How does an antibody grip a surface where acids and bases crowd together? On the restriction alleviation protein Lar from Desulfovibrionales, the site in question sets glutamates on a helix beside loops carrying lysine, arginine, proline and glycine. Water already solvates those charges well, so a binder must repay whatever water it displaces.

The target sequence is: MKLTCPACGYYGALEGFLAIEDYKKALSIICSLPGDLPTLFIRYLGLFRKPGSDRALTGSRILKICTQIEKLINNKELQWKNKRILENNPRYWAEAINILLTKDEEGRLKRPLTNNNLLCAIAYDIAEREFEEKARQKEESLRSGYRDNQVVFPEASLTGVLPPEEQLKRIQEIRKKLGMV

The starting antibody Fv is: VH: DVQLQESGPSLVKPSQTLSLTCSVTGDSITSQYWSWIRKFPGNRLEYMGFVDHDGSAVYNPSLKSRISITRDTSKNQYYLDLNSVTTEDTATYYCANNALKYWGQGTLVTVSA VL: DIVLTQSPATLSVTPGNSVSLSCRASQSVFNRLHWYQQKSHESPRLLIKYVSTLESGIPSRFSGSGSGTDFTLSINSVETEDFGMYFCQQSDSYPKTFGGGTKLEIK

A model of the two together, with the target as the first chain:
Amino acid sequence: MKLTCPACGYYGALEGFLAIEDYKKALSIICSLPGDLPTLFIRYLGLFRKPGSDRALTGSRILKICTQIEKLINNKELQWKNKRILENNPRYWAEAINILLTKDEEGRLKRPLTNNNLLCAIAYDIAEREFEEKARQKEESLRSGYRDNQVVFPEASLTGVLPPEEQLKRIQEIRKKLGMV
Amino acid sequence: DVQLQESGPSLVKPSQTLSLTCSVTGDSITSQYWSWIRKFPGNRLEYMGFVDHDGSAVYNPSLKSRISITRDTSKNQYYLDLNSVTTEDTATYYCANNALKYWGQGTLVTVSA
Amino acid sequence: DIVLTQSPATLSVTPGNSVSLSCRASQSVFNRLHWYQQKSHESPRLLIKYVSTLESGIPSRFSGSGSGTDFTLSINSVETEDFGMYFCQQSDSYPKTFGGGTKLEIK
Repeated sequence: MKLTCPACGYYGALEGFLAIEDYKKALSIICSLPGDLPTLFIRYLGLFRKPGSDRALTGSRILKICTQIEKLINNKELQWKNKRILENNPRYWAEAINILLTKDEEGRLKRPLTNNNLLCAIAYDIAEREFEEKARQKEESLRSGYRDNQVVFPEASLTGVLPPEEQLKRIQEIRKKLGMV
Repeated sequence: DVQLQESGPSLVKPSQTLSLTCSVTGDSITSQYWSWIRKFPGNRLEYMGFVDHDGSAVYNPSLKSRISITRDTSKNQYYLDLNSVTTEDTATYYCANNALKYWGQGTLVTVSA
Repeated sequence: DIVLTQSPATLSVTPGNSVSLSCRASQSVFNRLHWYQQKSHESPRLLIKYVSTLESGIPSRFSGSGSGTDFTLSINSVETEDFGMYFCQQSDSYPKTFGGGTKLEIK
């Protein structure tokens, strides 16, 4: 079976894609991301190519991008430049990717992207708005006599490298979601 | 408010090049991607391609390199050139932003001997 | 290219009644499906983006639903100004493609 990856532009058999070590490692990272992030991140990688380009991203570049973002998603805290440290949540990253994908479809995103900085900035802005909303709710609760005894940090569910058969299963699920069946 | 206006000839002979201009007001041509769309007799719409932020273009493969989309940032205009036209290229041509939210009013181009 | 198949081709309705227009994609377009109205001698007008998000200025009697390959535009209590052509459009895969249209006309 041959395929073209919509994210990186690789063309060839699926088994050939998985034989390239950097692609395999990158895919393992993507498949272990929580929620809808695997599907979204595959599309996000496509933003690192010029629109309409048929030139594939190298496996080493893809792995670098994925590794950087995995570290950031899995950290319990989110820090951006000299700004306040905030609670992290995988939801912020999914929403940030959706914002970028929408901008791209609407022709409002300059491509190719060269790094993860824009994604990080957007994810931080989302976290900042949620922090301000939580602070407002806590202040309101204290005035009304309510106590908010529970601060729930959504735990990143990224746990590590999946076994090979689970990687293939997750790949088939991603292909189905992307219309590559 | 973003406004787009197509201009160019309404009649083109077969084998010639169809050339259209889209004038954009209310936004910079460099702020987003800009597209051409055409509507054939019988209400079939075809997305033709776009020009991106840096002036590069991406085309519908169905037009097989007959198409060129370019821009002039100093005039805030972008252009369609369609080479080697036939009567099958008779359509109403629209310019639009790539989100396809803002459209020009359209210009009918007839390809006839 | 992704083919979008709209049905019916023509839909006759008495004002005040409700209608639903169908759009089916040849493969999944996820939520990247949009709806346009085009009246005679006018440009297409964006009604709904991303399946169900109503564009600013569009009356609330319009709504959209569906996912993947099967999508519906609903018009609750059709008004005389609603008659015209309706197109679906996908932005999931390049090139962007349109459906063949449904003509909504007075019964």

Binder residues are marked HC for the heavy chain or LC for the light chain, and unmarked residues belong to the target. Numbering runs sequentially along each chain and follows no antibody scheme. Every structure and binding outcome here comes from computation, with nothing measured. Each round makes one mutation in the template, the best design so far, which at first is the starting Fv.

Suppose we put asparagine in place of HC His53, in CDR-H2. Would it beat the template at binding the target?

Result: Probably not; it is predicted to fall short. Histidine rests against the target's Lys110, while the smaller asparagine only grazes it. The lost packing is the likely cost, and histidine stays.

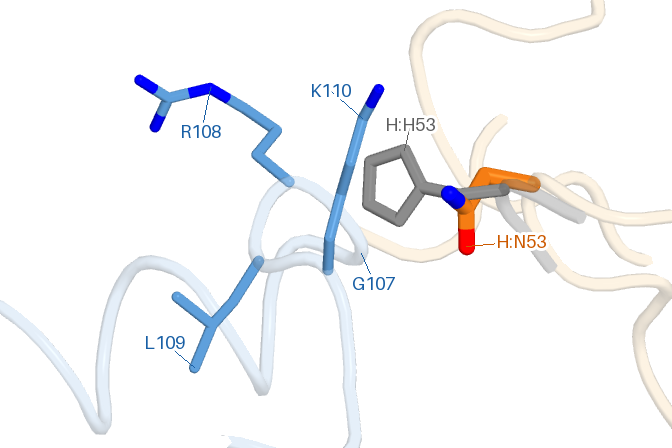
Asparagine in place of HC His53 near target residues Gly107 to Lys110, with the old side chain gray, the new one orange and the target's residues blue. In every panel, a dashed line is a polar contact in that particular model; the text goes by what most predictions agree on, which may be fewer bonds.

What does lysine in place of LC Arg32, in CDR-L1, do to recognition of the target?

Result: Predicted recognition suffers badly. Arginine both packs against Glu105 and forms a salt bridge with it, whereas the lysine variant has no reliable binding pose. Lysine keeps the positive charge, so we can infer that arginine's reach or its flat, hydrogen-bonding guanidinium group also matters.

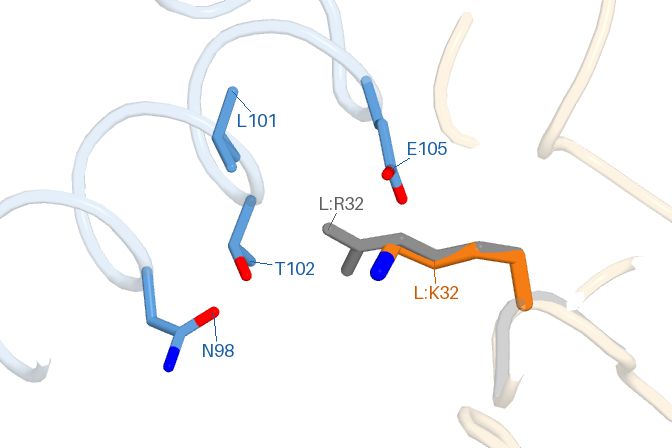
Lysine in place of LC Arg32, overlaid on the earlier design's pose, with target Asn98, Leu101, Thr102 and Glu105.

True or false: serine in place of HC Gln32, in CDR-H1, strengthens binding?

Result: False; modelled binding gets weaker. Glutamine brushes Glu106, Gly107 and Arg108, and the shorter serine no longer reaches Arg108. Elsewhere, HC His53 gains a hydrogen bond to the backbone of Gly107, but LC Lys96 loses its bond to the backbone of Glu105. Even a peripheral residue may influence how both chains sit. We keep glutamine.

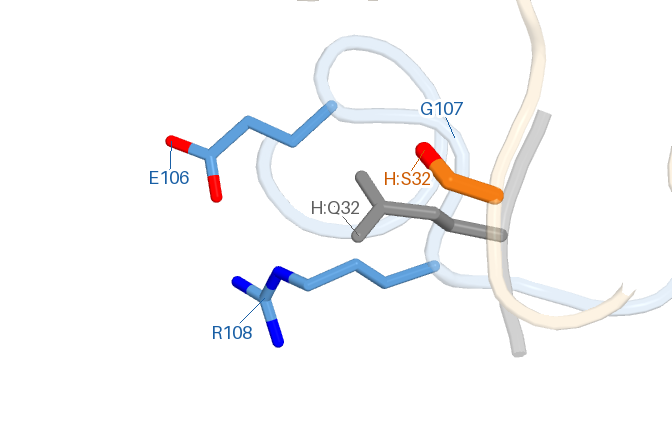
Serine in place of HC Gln32, with target Glu106, Gly107 and Arg108.

With lysine in place of HC Phe50, in CDR-H2, how well does the antibody bind?

Result: Far less well, by prediction. Phenylalanine lies against Pro51, and with lysine the complex cannot be modelled with confidence. Aromatic rings make good partners for proline rings; a flexible, charged chain is presumably a poor substitute.

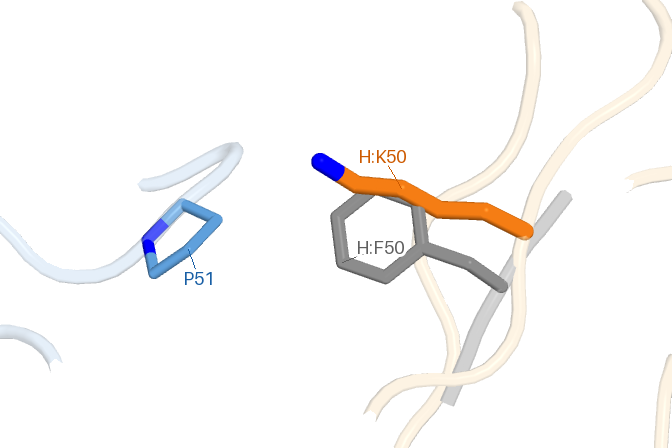
Lysine in place of HC Phe50, with target Pro51.

If we built a variant with tryptophan in place of HC Tyr33, in CDR-H1, would it outdo the template?

Result: Probably not; it is expected to fall far short. Tyrosine packs against Pro51 and Gly107, bridging two target loops. Its main chain hydrogen-bonds to that of Gly107, and it also bonds to the backbone of Leu109. Tryptophan yields no trustworthy pose, perhaps because its larger ring lacks the hydroxyl and fits the space differently.

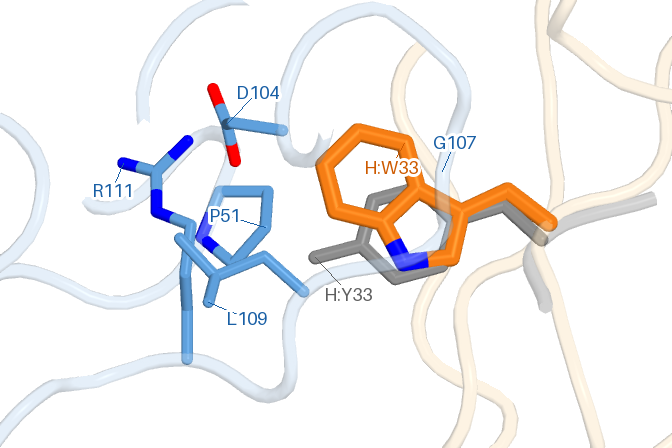
Tryptophan in place of HC Tyr33, with target Pro51, Asp104, Gly107, Leu109 and Arg111.

How does leucine in place of the same HC Tyr33 affect recognition?

Result: Recognition drops sharply in the prediction. Tyrosine's contacts with Pro51, Gly107 and Leu109 give way to an uncertain pose. Since neither a larger aromatic nor a smaller aliphatic side chain serves, the position seems to need tyrosine's particular combination of flat ring and polar tip.

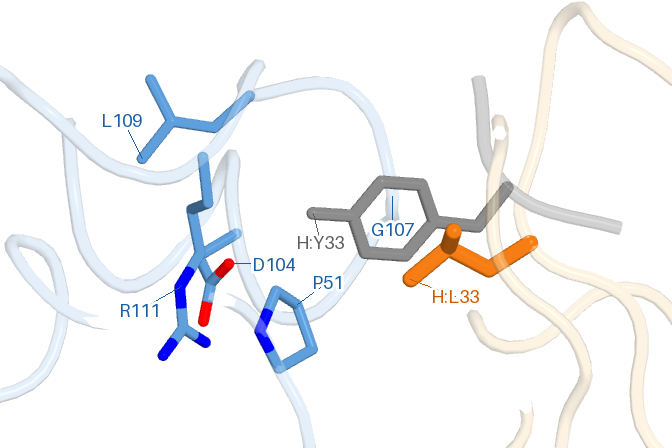
Leucine in place of HC Tyr33, with target Pro51, Asp104, Gly107, Leu109 and Arg111.

True or false: phenylalanine in place of LC Tyr50, in CDR-L2, tightens binding?

Result: False; computed binding is much weaker. Tyrosine packs against Thr102 and hydrogen-bonds to Glu105, while phenylalanine leaves no dependable pose. The two differ only by a hydroxyl, which suggests that the ring needs a hydrogen-bond donor on this acidic stretch of helix.

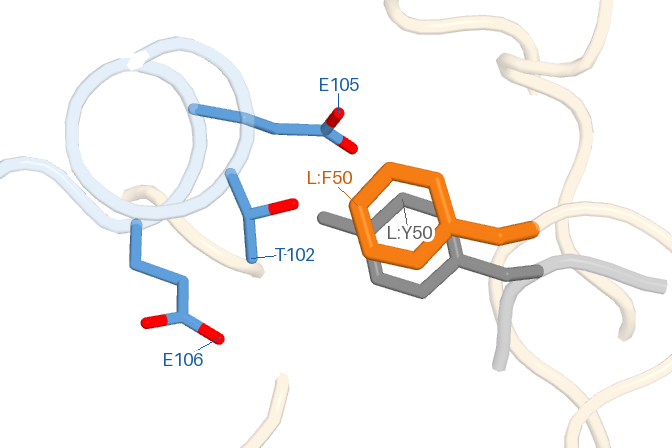
Phenylalanine in place of LC Tyr50, with target Thr102, Glu105 and Glu106.

After we put phenylalanine in place of LC Lys96, in CDR-L3, how good is the binding?

Result: It is predicted to be poorer than before. Lysine donates a hydrogen bond to the backbone of Glu105. Phenylalanine has no donor on its side chain and makes only glancing contact there, probably leaving the backbone carbonyl without a partner. Lysine remains.

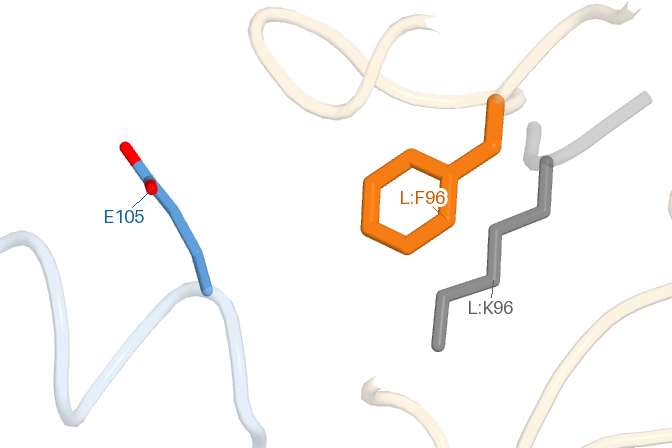
Phenylalanine in place of LC Lys96, with target Glu105.

Would a variant with arginine in place of HC Ala99, in CDR-H3, bind better than the template?

Result: Probably not; the prediction puts it far behind. Alanine sits against Glu106, and the arginine variant has no convincing placement on the target. A positive charge beside glutamates looks attractive, but there may be no room for so long a side chain where a methyl group already makes contact.

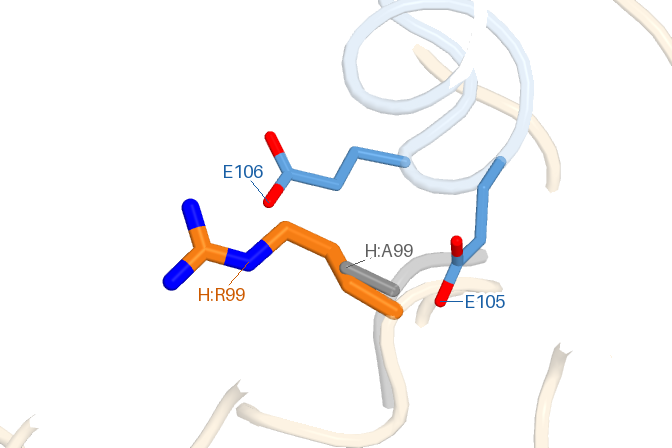
Arginine in place of HC Ala99, with target Glu105 and Glu106.

What happens to recognition with valine in place of HC His53, in CDR-H2?

Result: Modelled recognition suffers greatly. Histidine's packing against Lys110 is exchanged for a pose too uncertain to interpret. Valine, like asparagine, is shorter than histidine, so reach may be the shared problem. Branching close to the backbone could add to it.

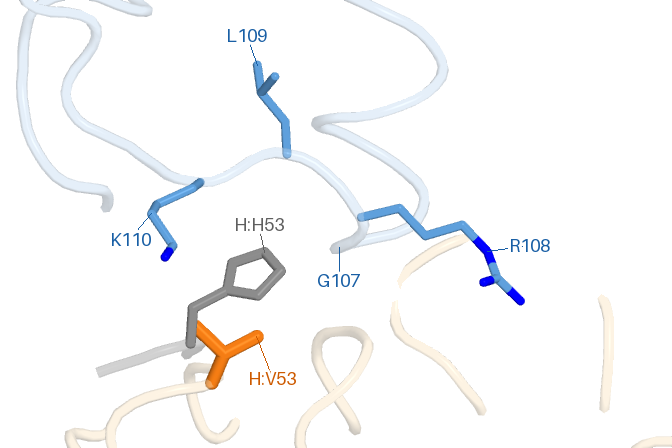
Valine in place of HC His53, with target Gly107, Arg108, Leu109 and Lys110.

True or false: tyrosine in place of HC Asp52, in CDR-H2, improves binding?

Result: False; predicted binding weakens a great deal. Aspartate forms a salt bridge with the target's Lys50, and with tyrosine no credible pose emerges. The mutation removes the charge and adds bulk at once, and either could be responsible.

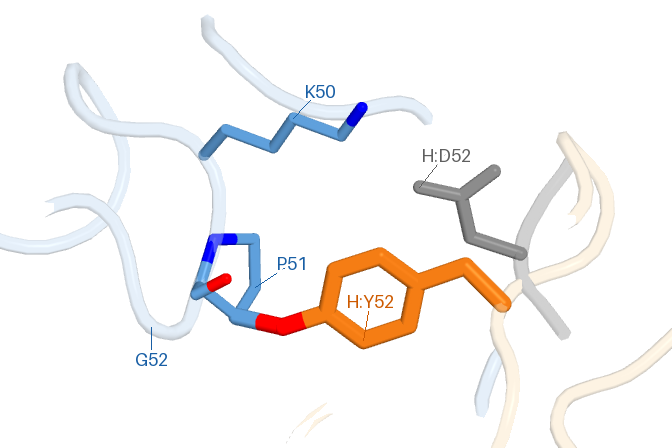
Tyrosine in place of HC Asp52, with target Lys50, Pro51 and Gly52.

How well does the antibody bind with glycine in place of HC Val58, in CDR-H2?

Result: Much less well is the expectation. Valine covers the target's Pro51 and Gly52, while the glycine variant cannot be placed with any assurance. Removing the side chain takes away a nonpolar surface for that loop and may also loosen the binder's own backbone.

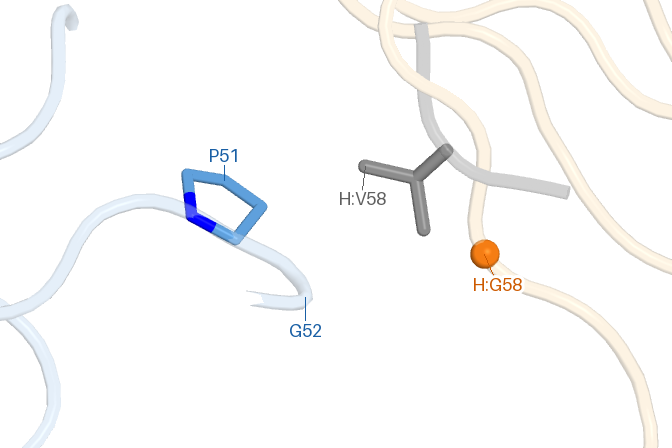
Glycine in place of HC Val58, with target Pro51 and Gly52.

Assuming we built the variant with glutamine in place of HC Asn98, in CDR-H3, would it beat the template?

Result: Most likely, yes; it is predicted to bind better. Asparagine only skims Glu105, Glu106 and Gly107, whereas glutamine packs against Glu106 and Gly107. The extra methylene seems to close a gap while keeping a neutral amide suited to these polar surroundings. This variant becomes the template.

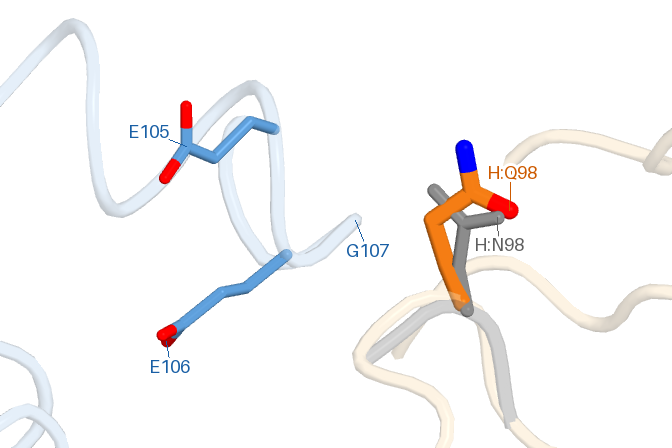
Glutamine in place of HC Asn98, with the earlier binder overlaid on the variant's pose and target Glu105, Glu106 and Gly107 drawn.

How does recognition respond to glutamine in place of LC Arg32, in CDR-L1?

Result: It is computed to suffer severely. Arginine packs and pairs its charge with Glu105, and glutamine gives no reliable pose. Lysine offers charge and glutamine offers hydrogen bonding, yet neither suffices. The likely requirement is both together, at arginine's length.

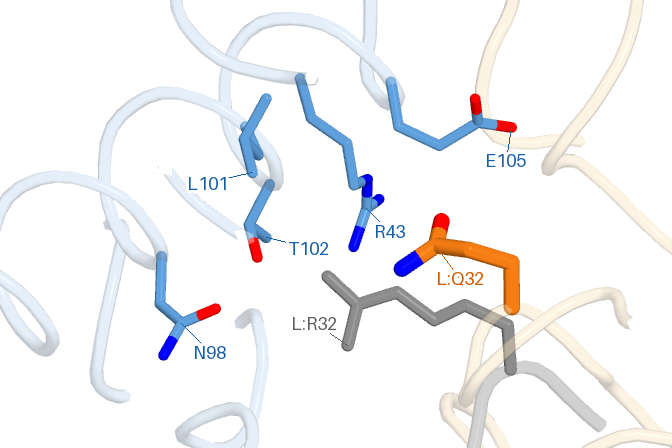
Glutamine in place of LC Arg32, with target Arg43, Asn98, Leu101, Thr102 and Glu105.

True or false: tryptophan in place of HC Val58, in CDR-H2, strengthens binding?

Result: False; binding is predicted to be far weaker. Valine packs on both Pro51 and Gly52 of the target, but tryptophan keeps only Gly52. Across the interface, LC Tyr50 loses the hydrogen bond it makes to Glu106 in the current template. The large ring may shift the whole Fv. Taken with the glycine result, this points to a side chain of modest size.

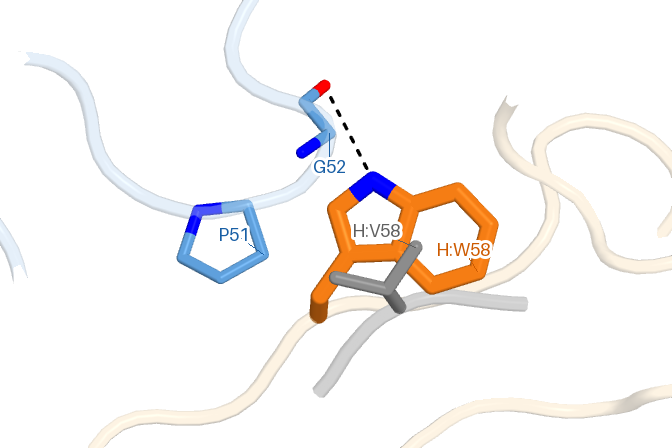
Tryptophan in place of HC Val58, with target Pro51 and Gly52.

With methionine in place of HC His53, in CDR-H2, how well does the antibody bind?

Result: Better than before, by prediction. In the current template histidine packs against Arg108, Leu109 and Lys110, and methionine does the same, so those contacts alone do not explain the gain. Next door, however, HC Asp54 acquires a salt bridge with Lys110. A long, flexible side chain may follow this loop more closely and let that pair form, consistent with the poorer showing of the short asparagine and valine. Methionine is carried forward.

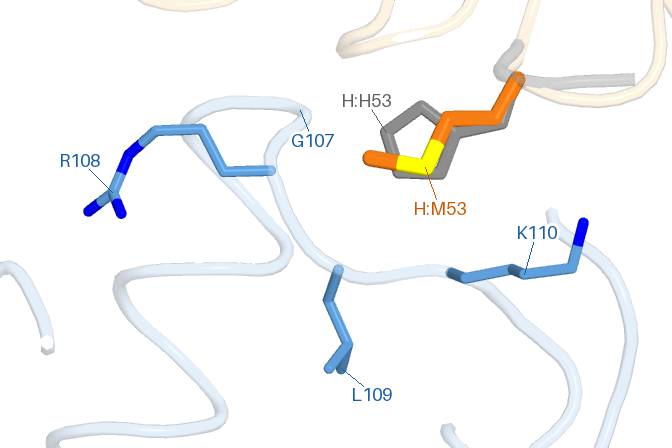
Methionine in place of HC His53, with target Gly107, Arg108, Leu109 and Lys110.

The best design overall therefore has glutamine in place of HC Asn98 and methionine in place of HC His53. It is predicted to bind far better than the starting Fv, though its modelled interface carries only moderate confidence.

Its sequence is: VH: DVQLQESGPSLVKPSQTLSLTCSVTGDSITSQYWSWIRKFPGNRLEYMGFVDMDGSAVYNPSLKSRISITRDTSKNQYYLDLNSVTTEDTATYYCANQALKYWGQGTLVTVSA VL: DIVLTQSPATLSVTPGNSVSLSCRASQSVFNRLHWYQQKSHESPRLLIKYVSTLESGIPSRFSGSGSGTDFTLSINSVETEDFGMYFCQQSDSYPKTFGGGTKLEIK

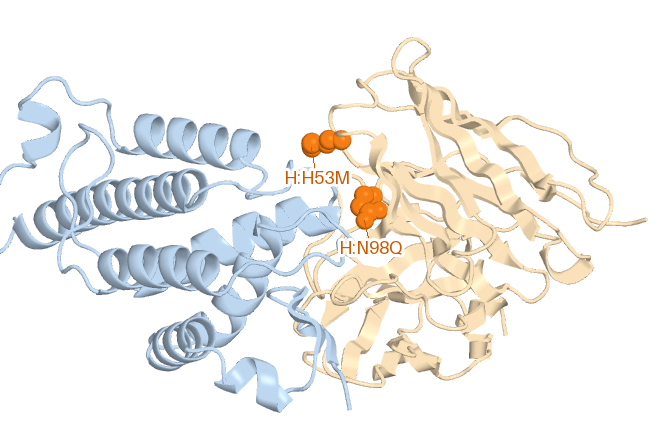
The whole final complex, with the target pale blue, the binder pale orange and the side chains that differ from the start as orange spheres.

So what does this target want from a binder? Along its acidic helix, the predictions favor specific polar partners: LC Arg32 for the side chain of Glu105, LC Lys96 for its backbone, and LC Tyr50 lying against Thr102 with its hydroxyl offered to a glutamate. Around Glu106 and Gly107, they favor the small HC Ala99 and the reach of HC Gln98, with HC Gln32 retained at the edge.

On the loops, the predictions favor HC Tyr33 bridging Pro51 and the backbone of Gly107 and Leu109, with the aromatic HC Phe50 and compact HC Val58 also against Pro51. The long, flexible HC Met53 suits the stretch from Arg108 to Lys110. Acids meet the target's lysines, HC Asp52 pairing with Lys50 and HC Asp54 with both Lys50 and Lys110. LC Asp92 and LC Phe30 engage Arg43, although these two and HC Asp54 are never varied.

The predictions disfavor removing charged or hydrogen-bonding partners, shortening side chains that already pack, and putting bulky ones where small ones fit. Even a conservative swap is expected to be costly at LC Arg32 or LC Tyr50. The predicted gains come from unbranched, uncharged side chains long enough to settle against the target from Glu106 to Lys110 while its charged partnerships stay intact.